The starting design is a nanobody modelled against an AprI/Inh family metalloprotease inhibitor from an uncultured Sphingomonas species. It meets the target mainly through CDR2 and CDR3, with help from CDR1 and the framework. All structures and outcomes here are computed, and none has been confirmed by experiment.

Target sequence: MADQSSDLQASLRMAEPSEIAGPRLVIGVNVRCGIRLTLDRIESANGWRVTDSEGCLTTLLPGAIAWRPAPDGIDLAGADGLTVVHFDAEGKGQAPSGAALTLARAE

Starting nanobody: QVQLQESGGGLVQAGGSLRLSCAASGSISSFNFLGWYRQAPGKQRELVAVIYGGRAYYADSVKGRFTISRDNAKNTVYLQMDSLRPEDTAVYYCNASEFYGSDDSYWGQGTQVTVSS

Predicted complex (target, then binder):
Amino acid sequence: MADQSSDLQASLRMAEPSEIAGPRLVIGVNVRCGIRLTLDRIESANGWRVTDSEGCLTTLLPGAIAWRPAPDGIDLAGADGLTVVHFDAEGKGQAPSGAALTLARAE
Amino acid sequence: QVQLQESGGGLVQAGGSLRLSCAASGSISSFNFLGWYRQAPGKQRELVAVIYGGRAYYADSVKGRFTISRDNAKNTVYLQMDSLRPEDTAVYYCNASEFYGSDDSYWGQGTQVTVSS
């Protein structure tokens, strides 16, 4: 029986949270919301805390309190651990309302 | 704790289809990783398909031929395998995890799929 542990990691190629963390902007039609993708783990949300110093994220993406890497981008997640929005590699996402959003670096 | 049991494996000719089922002993609605792996003789176990964040991701070797789905009411994950090839021959394992990067993952016992030429 061969040990197979070394190749399971090749299945999903996700960046480490430390490579992604940092300031971001969530951009919608009428809003630019500054947030920070932190490295503070929230176990119940199965992800890392998103801080919203401007208080705009609660309106734009109700329930989004955490983030995590995805194979093709970044997810924001709710307190129940379920994905609220998926941003692709180009930063494009869609709110549950259907509104188009862009996740960009805050620099 | 959740126990996983695979079913639906068997012998099929190339070009044929099989549907694998993975029944869970409890709720899987909160699981972030629900997927299928396979291991062929002499090879390392490899991911076949996973549902992550509500989206399906597939190994390049099965894209367009396999479809993963879930039925939370039945606590079951499915793998529909179409256009089967001899190189798909393997033991297929169901895997589930509640947390990204968690050591708390669950594995089934496996079901054999054999595709004859």

Numbering is sequential along each chain, with no antibody scheme applied. In CDR2, Y52 lies against the target's M14, A70 and P71, R55 pairs with its D75, and Y57 hydrogen-bonds to its D72. In CDR3, F99 rests on the target's N46, and Y100 on its M14, W48 and P69. Framework residues L47 and V50 cover the target's L12, while F33 of CDR1 meets its M14. Every mutation is made in the nanobody, on the best design so far, called the incumbent.

The first variant combines Y to Q at position 52, G to N at 53 and E to T at 98. Y52 packs as described and hydrogen-bonds to the target's P69 backbone, G53 grazes its D75 and T83, and the E98 backbone bonds to its N46. The predicted result is a gain in binding, and the variant becomes the incumbent. The pose shifts: Q52 keeps only the hydrogen bond, R55 loses its salt bridge, and F99 gains the target's G47 and W48. No single mutation can be credited.

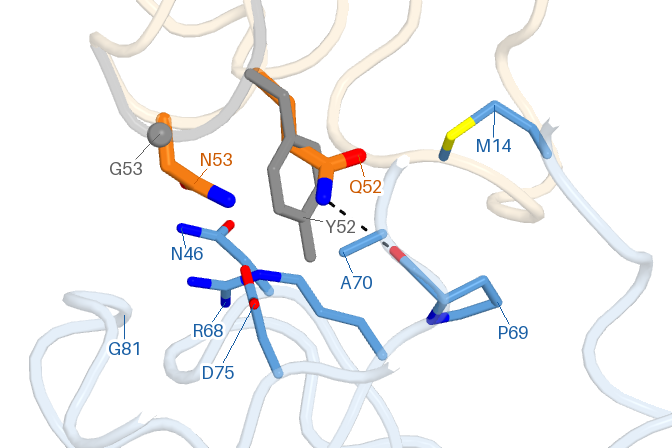
Positions 52 (Y to Q) and 53 (G to N) near target M14, R68 and P69, with the old binder laid onto the new pose, old side chains gray, new ones orange and target residues blue. Here and below, any dashes link polar atoms that lie close in one sampled model; the text follows the consensus of the predictions, so the two can differ.

G to Y at position 101 enlarges a CDR3 residue that just brushes the target's P17 and W48. Relative to the incumbent, it makes the predicted interaction far weaker and is dropped. No reliable pose emerges, so contacts cannot explain the loss.

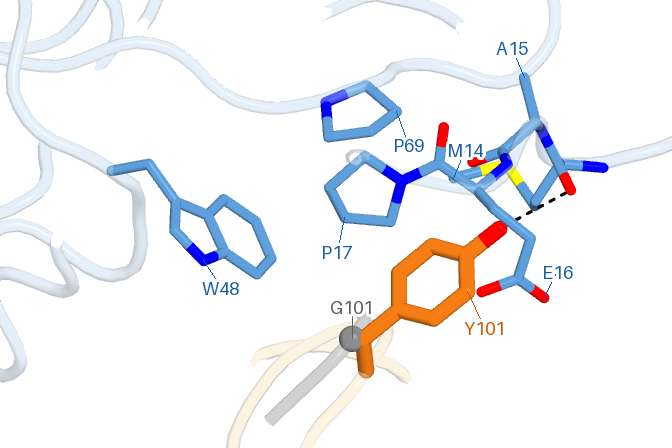
G to Y at position 101, with target M14, P17 and W48.

N to W at position 53 replaces a side chain in faint contact with the target's N46, R68 and G81. The outcome is a large loss of predicted binding, and the incumbent stays. Again the complex has no dependable arrangement to inspect.

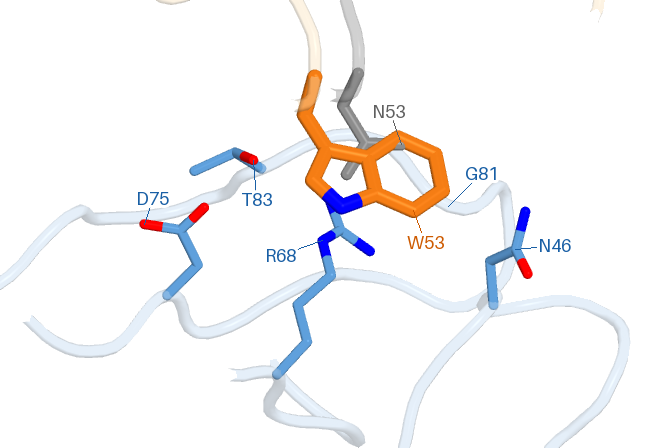
N to W at position 53, with target N46, R68 and G81.

D to L at position 103 removes a CDR3 salt bridge to the target's R41. It produces much weaker computed binding and is discarded. The lost charge pair may matter here, but the pose is too uncertain to tell.

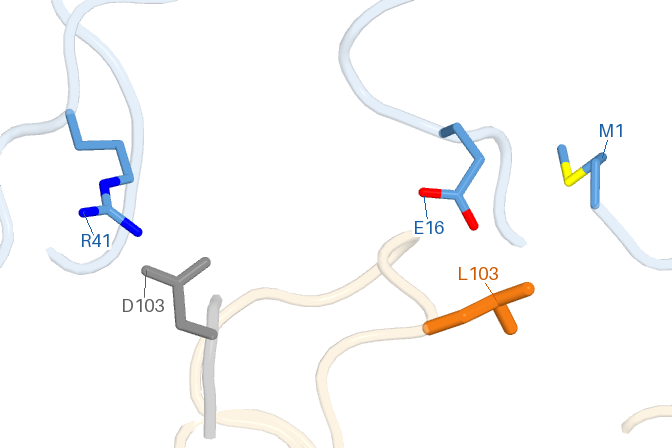
D to L at position 103, laid onto the incumbent's pose, with target E16 and R41.

Q to Y at position 52 comes next, together with N to W at 53. Q52 bonds to the target's P69 backbone, and N53 makes only its glancing contacts. The predicted result is a large gain, giving a new incumbent. Y52 keeps the bond and covers the target's M14, P69, A70 and P71, W53 lies on its N46, R68 and G81, and the R55 salt bridge returns. Since W53 fared badly beside Q52, the tyrosine makes the difference between those two variants, perhaps by seating the loop on this nonpolar patch.

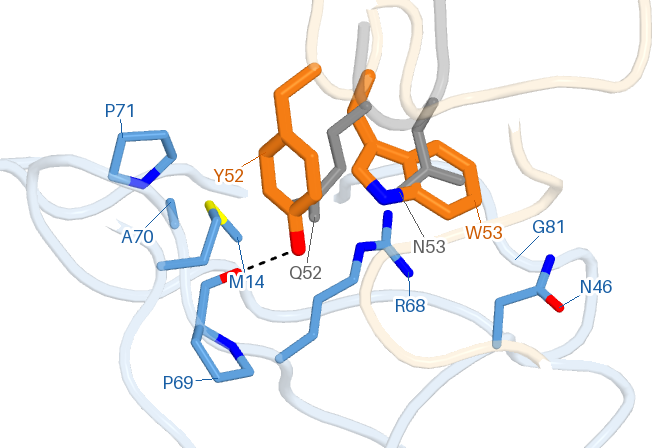
Q to Y at position 52 and N to W at 53, with target M14, R68, P69 and P71.

W to F at position 53 trims the ring lying on the target's N46, R68 and G81. The modelled interaction becomes stronger, and F53 is carried forward. It gives up G81 but holds N46 and R68, while in CDR3 F99 regains the target's G47 and W48 and the G101 backbone bonds to its R41. The smaller ring may let both loops settle together.

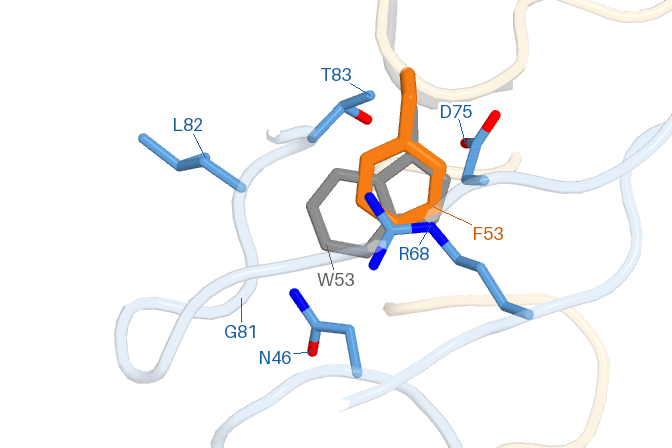
W to F at position 53, with target N46, R68 and G81.

F to G at position 53 removes that ring from the target's N46 and R68 altogether. The outcome is a large predicted loss, so F53 stays. The pose moves, F33 leaves the target's M14, and F99 leaves its N46 and G47. New hydrogen bonds elsewhere apparently cannot replace a flat face against arginine.

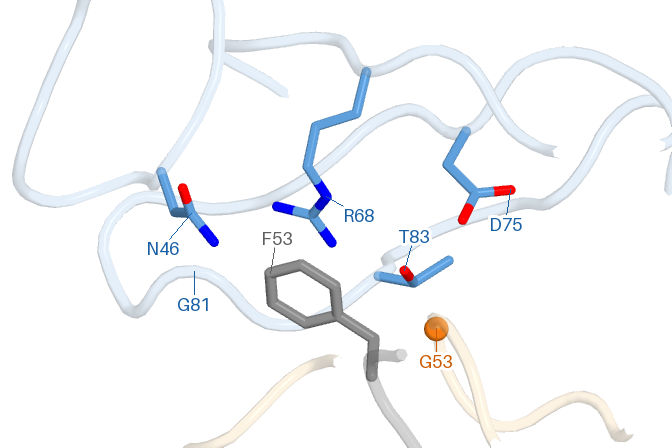
F to G at position 53, with target N46, R68 and D75.

F to Y at position 99 adds a hydroxyl to the ring resting on the target's N46, G47 and W48. Predicted binding is essentially unaltered, and the incumbent stands. Y99 hydrogen-bonds to the target's R41 and E43, but such bonds may only repay the cost of displacing water.

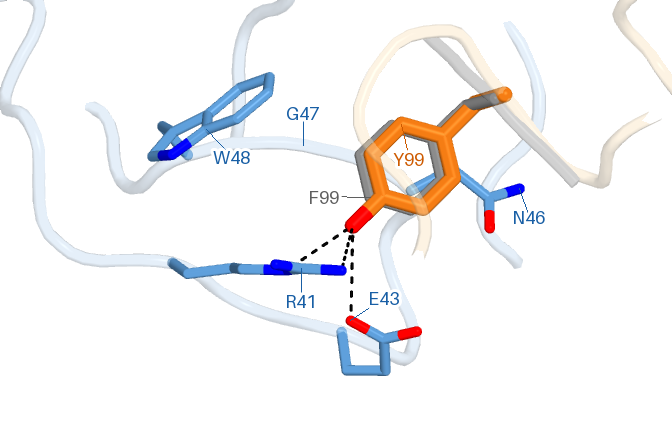
F to Y at position 99, with target R41, E43, N46 and W48.

Y to G at position 57 deletes a side chain that lies on the target's P71 and D72 and hydrogen-bonds to the latter. The computed result is a large loss of binding, and Y57 is retained. Glycine barely reaches the target's L12, probably leaving the proline uncovered and the loop looser.

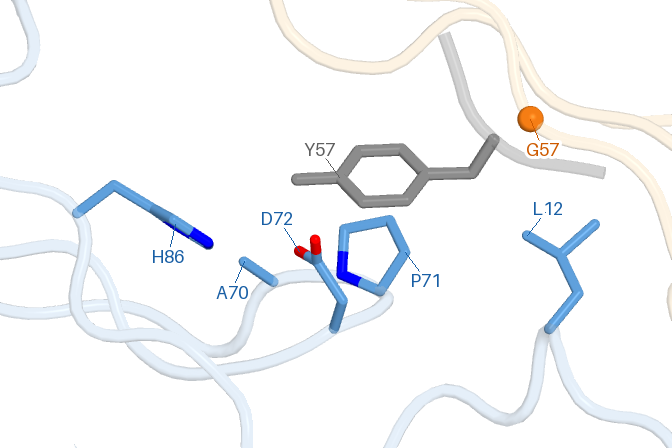
Y to G at position 57, with target L12, P71 and D72.

G to Y at position 101 is now tried on the incumbent bearing Y52 and F53, where the glycine backbone bonds to the target's R41. It makes the predicted interaction stronger and is adopted. Y101 spreads over the target's M14, A15, P17, W48 and P69 and bonds to the A15 backbone. D103 loses its salt bridge, which is evidently dispensable in this setting. The same mutation failed beside Q52 and N53, suggesting that the ring helps only once CDR2 is suitably seated.

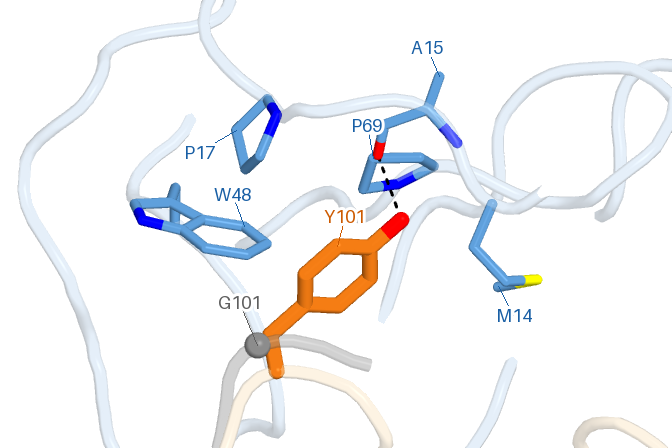
G to Y at position 101, with target M14, A15, P17, W48 and P69.

S to F at position 102 enlarges a CDR3 residue that skims the target's R41. The outcome is no real change in predicted binding, and S102 remains. F102 touches the target's R41, E43, N46, G47 and W48, but F99 loses R41. The two rings may be competing for one largely polar surface.

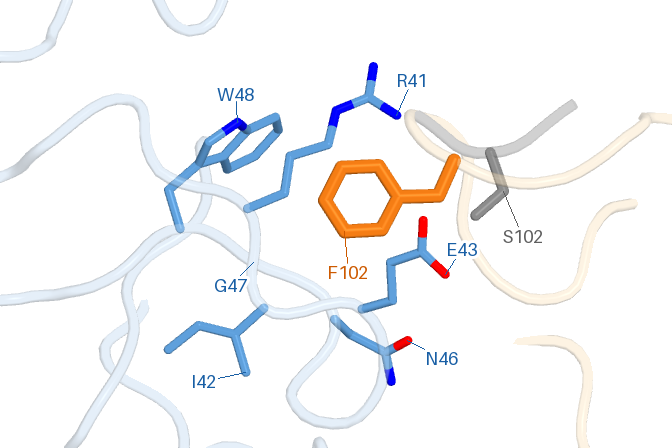
S to F at position 102, with target R41, E43, N46 and W48.

R to H at position 55 alters the residue that pairs with the target's D75 and leans on its H86. It produces weaker modelled binding and is set aside. H55 finds no stable partner, and Y57 loses its hydrogen bond to the target's D72. Histidine, shorter and mostly neutral, probably lacks both the reach and the charge.

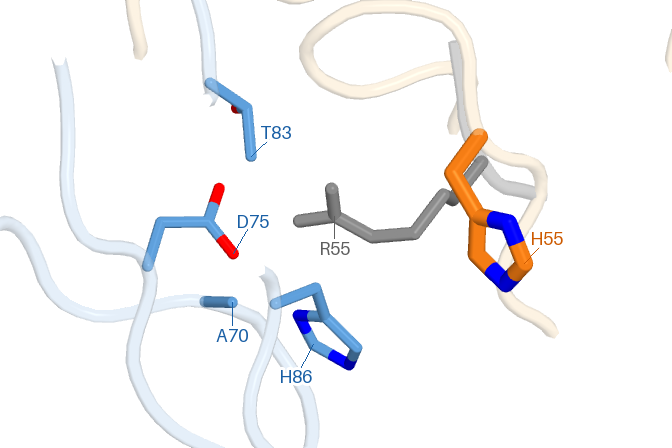
R to H at position 55, with target D75 and H86.

F to S at position 53 is paired with F to I at 99. Both rings contact the target's N46 and R68, and F99 also its R41, G47 and W48. The predicted result is a large loss, and neither mutation is kept. S53 hydrogen-bonds to the target's R68 and D75, I99 covers less, and framework D60 leaves the target's S11. The blame cannot be divided, though the glycine variant also points to the value of the ring at 53.

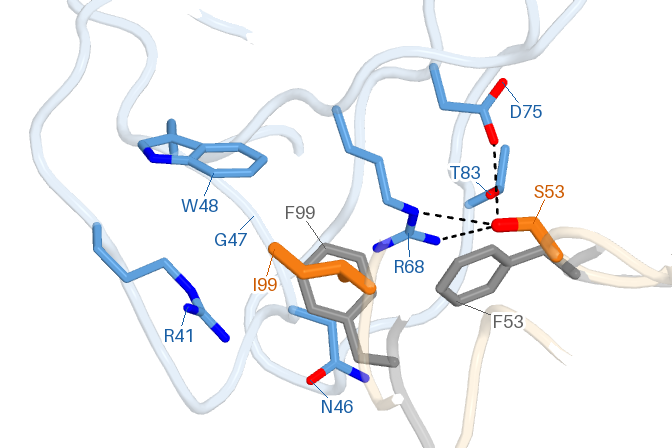
F to I at position 99 and F to S at 53, with target N46, W48, R68 and D75.

Y to K at position 57 puts a positive charge in place of the ring on the target's P71 and D72. The computed interaction becomes weaker, so the incumbent holds. K57 touches both residues and forms a salt bridge with D72. It loses less than glycine does, but a flexible chain probably covers proline less well than a ring.

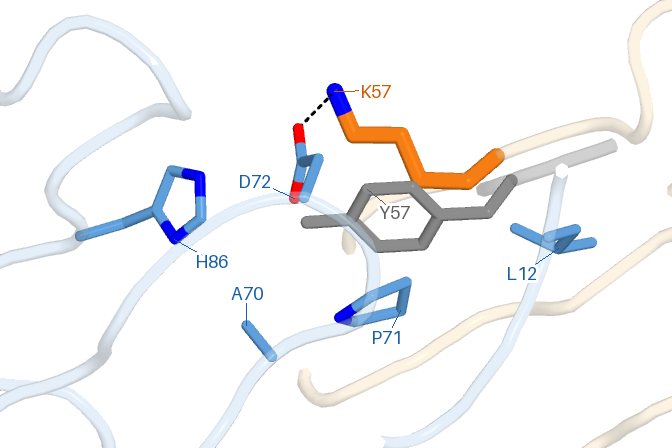
Y to K at position 57, with target P71 and D72.

Another variant joins R to K at position 55, F to W at 99 and S to Y at 102. R55 holds the target's D75 and H86, F99 spans the surface from its R41 to its R68, and S102 skims that R41. The outcome is a loss of predicted binding, and all are dropped. K55 pairs with the target's D72 instead, while Y102 meets its R41 and E43 and W99 loses R41. Abandoning D75 is a plausible cause, though not an isolated one.

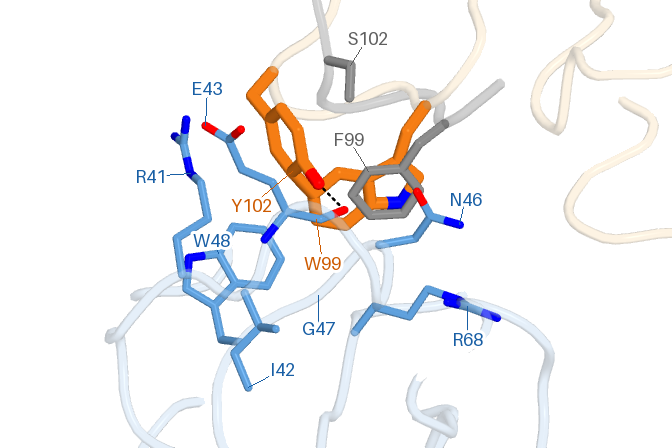
F to W at position 99 and S to Y at 102, with target R41, E43, W48 and R68.

F to W at position 33, A to L at 59 and Y to E at 101 are then made together. F33 rests on the target's M14, A59 grazes its S11 and L12, and Y101 fills the patch around its P17 and W48. The combination produces weaker predicted binding and is not kept. W33 still meets M14, and L59 reaches S11 as D60 loses it. E101 retains only W48 and approaches the target's like-charged E16, making it the likeliest, though unproven, cause.

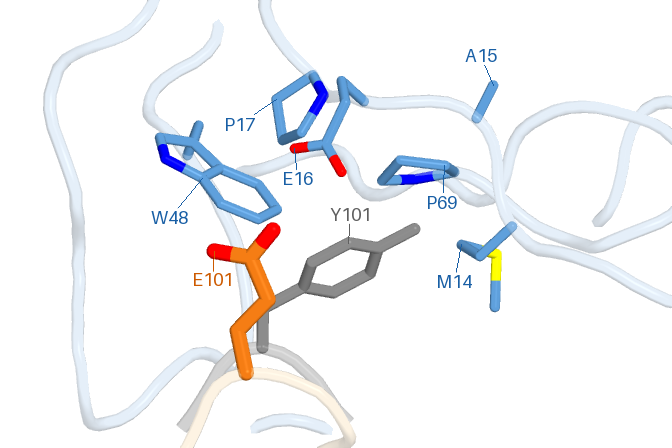
Y to E at position 101, with target E16, P17 and W48.

N to S at position 32 shortens a CDR1 residue that hardly touches the target's N46. The predicted result is parity with the incumbent, which keeps its place. S32 makes no lasting contact, so this position seems to contribute little.

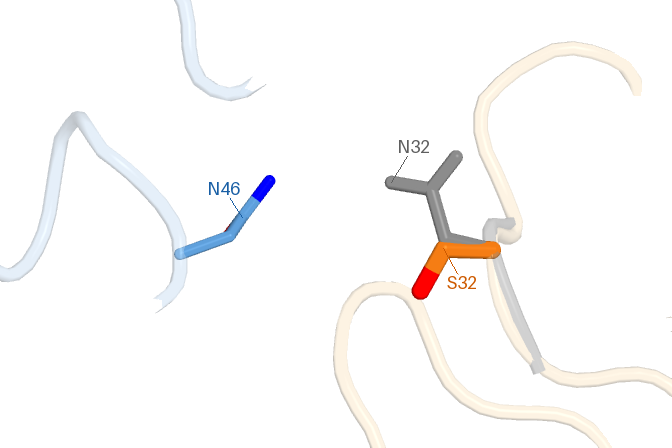
N to S at position 32, with target N46.

The best design overall is therefore the incumbent carrying Y101. It differs from the start by G to F at position 53, E to T at 98 and G to Y at 101, with Y52 restored, although T98 is never tested alone. Its interface is modelled with confidence, and its predicted binding is far better than that of the start.

Final nanobody: QVQLQESGGGLVQAGGSLRLSCAASGSISSFNFLGWYRQAPGKQRELVAVIYFGRAYYADSVKGRFTISRDNAKNTVYLQMDSLRPEDTAVYYCNASTFYYSDDSYWGQGTQVTVSS

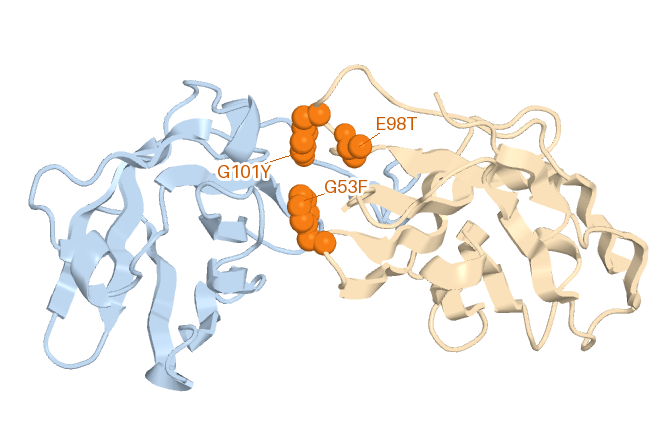
The whole final complex, with the target pale blue, the nanobody pale orange and the side chains that differ from the start as orange spheres.

Against this target, the predictions favor aromatic rings on CDR2 and CDR3. Y52 and Y101 cover the nonpolar surface around the target's M14 and P69, each also bonding to target backbone, with Y101 favored only on the design already bearing Y52 and F53. Position 53 does best with phenylalanine against the target's N46 and R68, position 57 with tyrosine on its P71 and D72, and position 99 with either ring beside its W48. Arginine is preferred at 55, opposite the target's D75, while positions 32 and 102 tolerate the changes tried. The predictions discourage small residues at 53 and 57, W53 beside Q52, trading a well-packed ring for a polar contact and, more tentatively, an acidic side chain near the target's E16.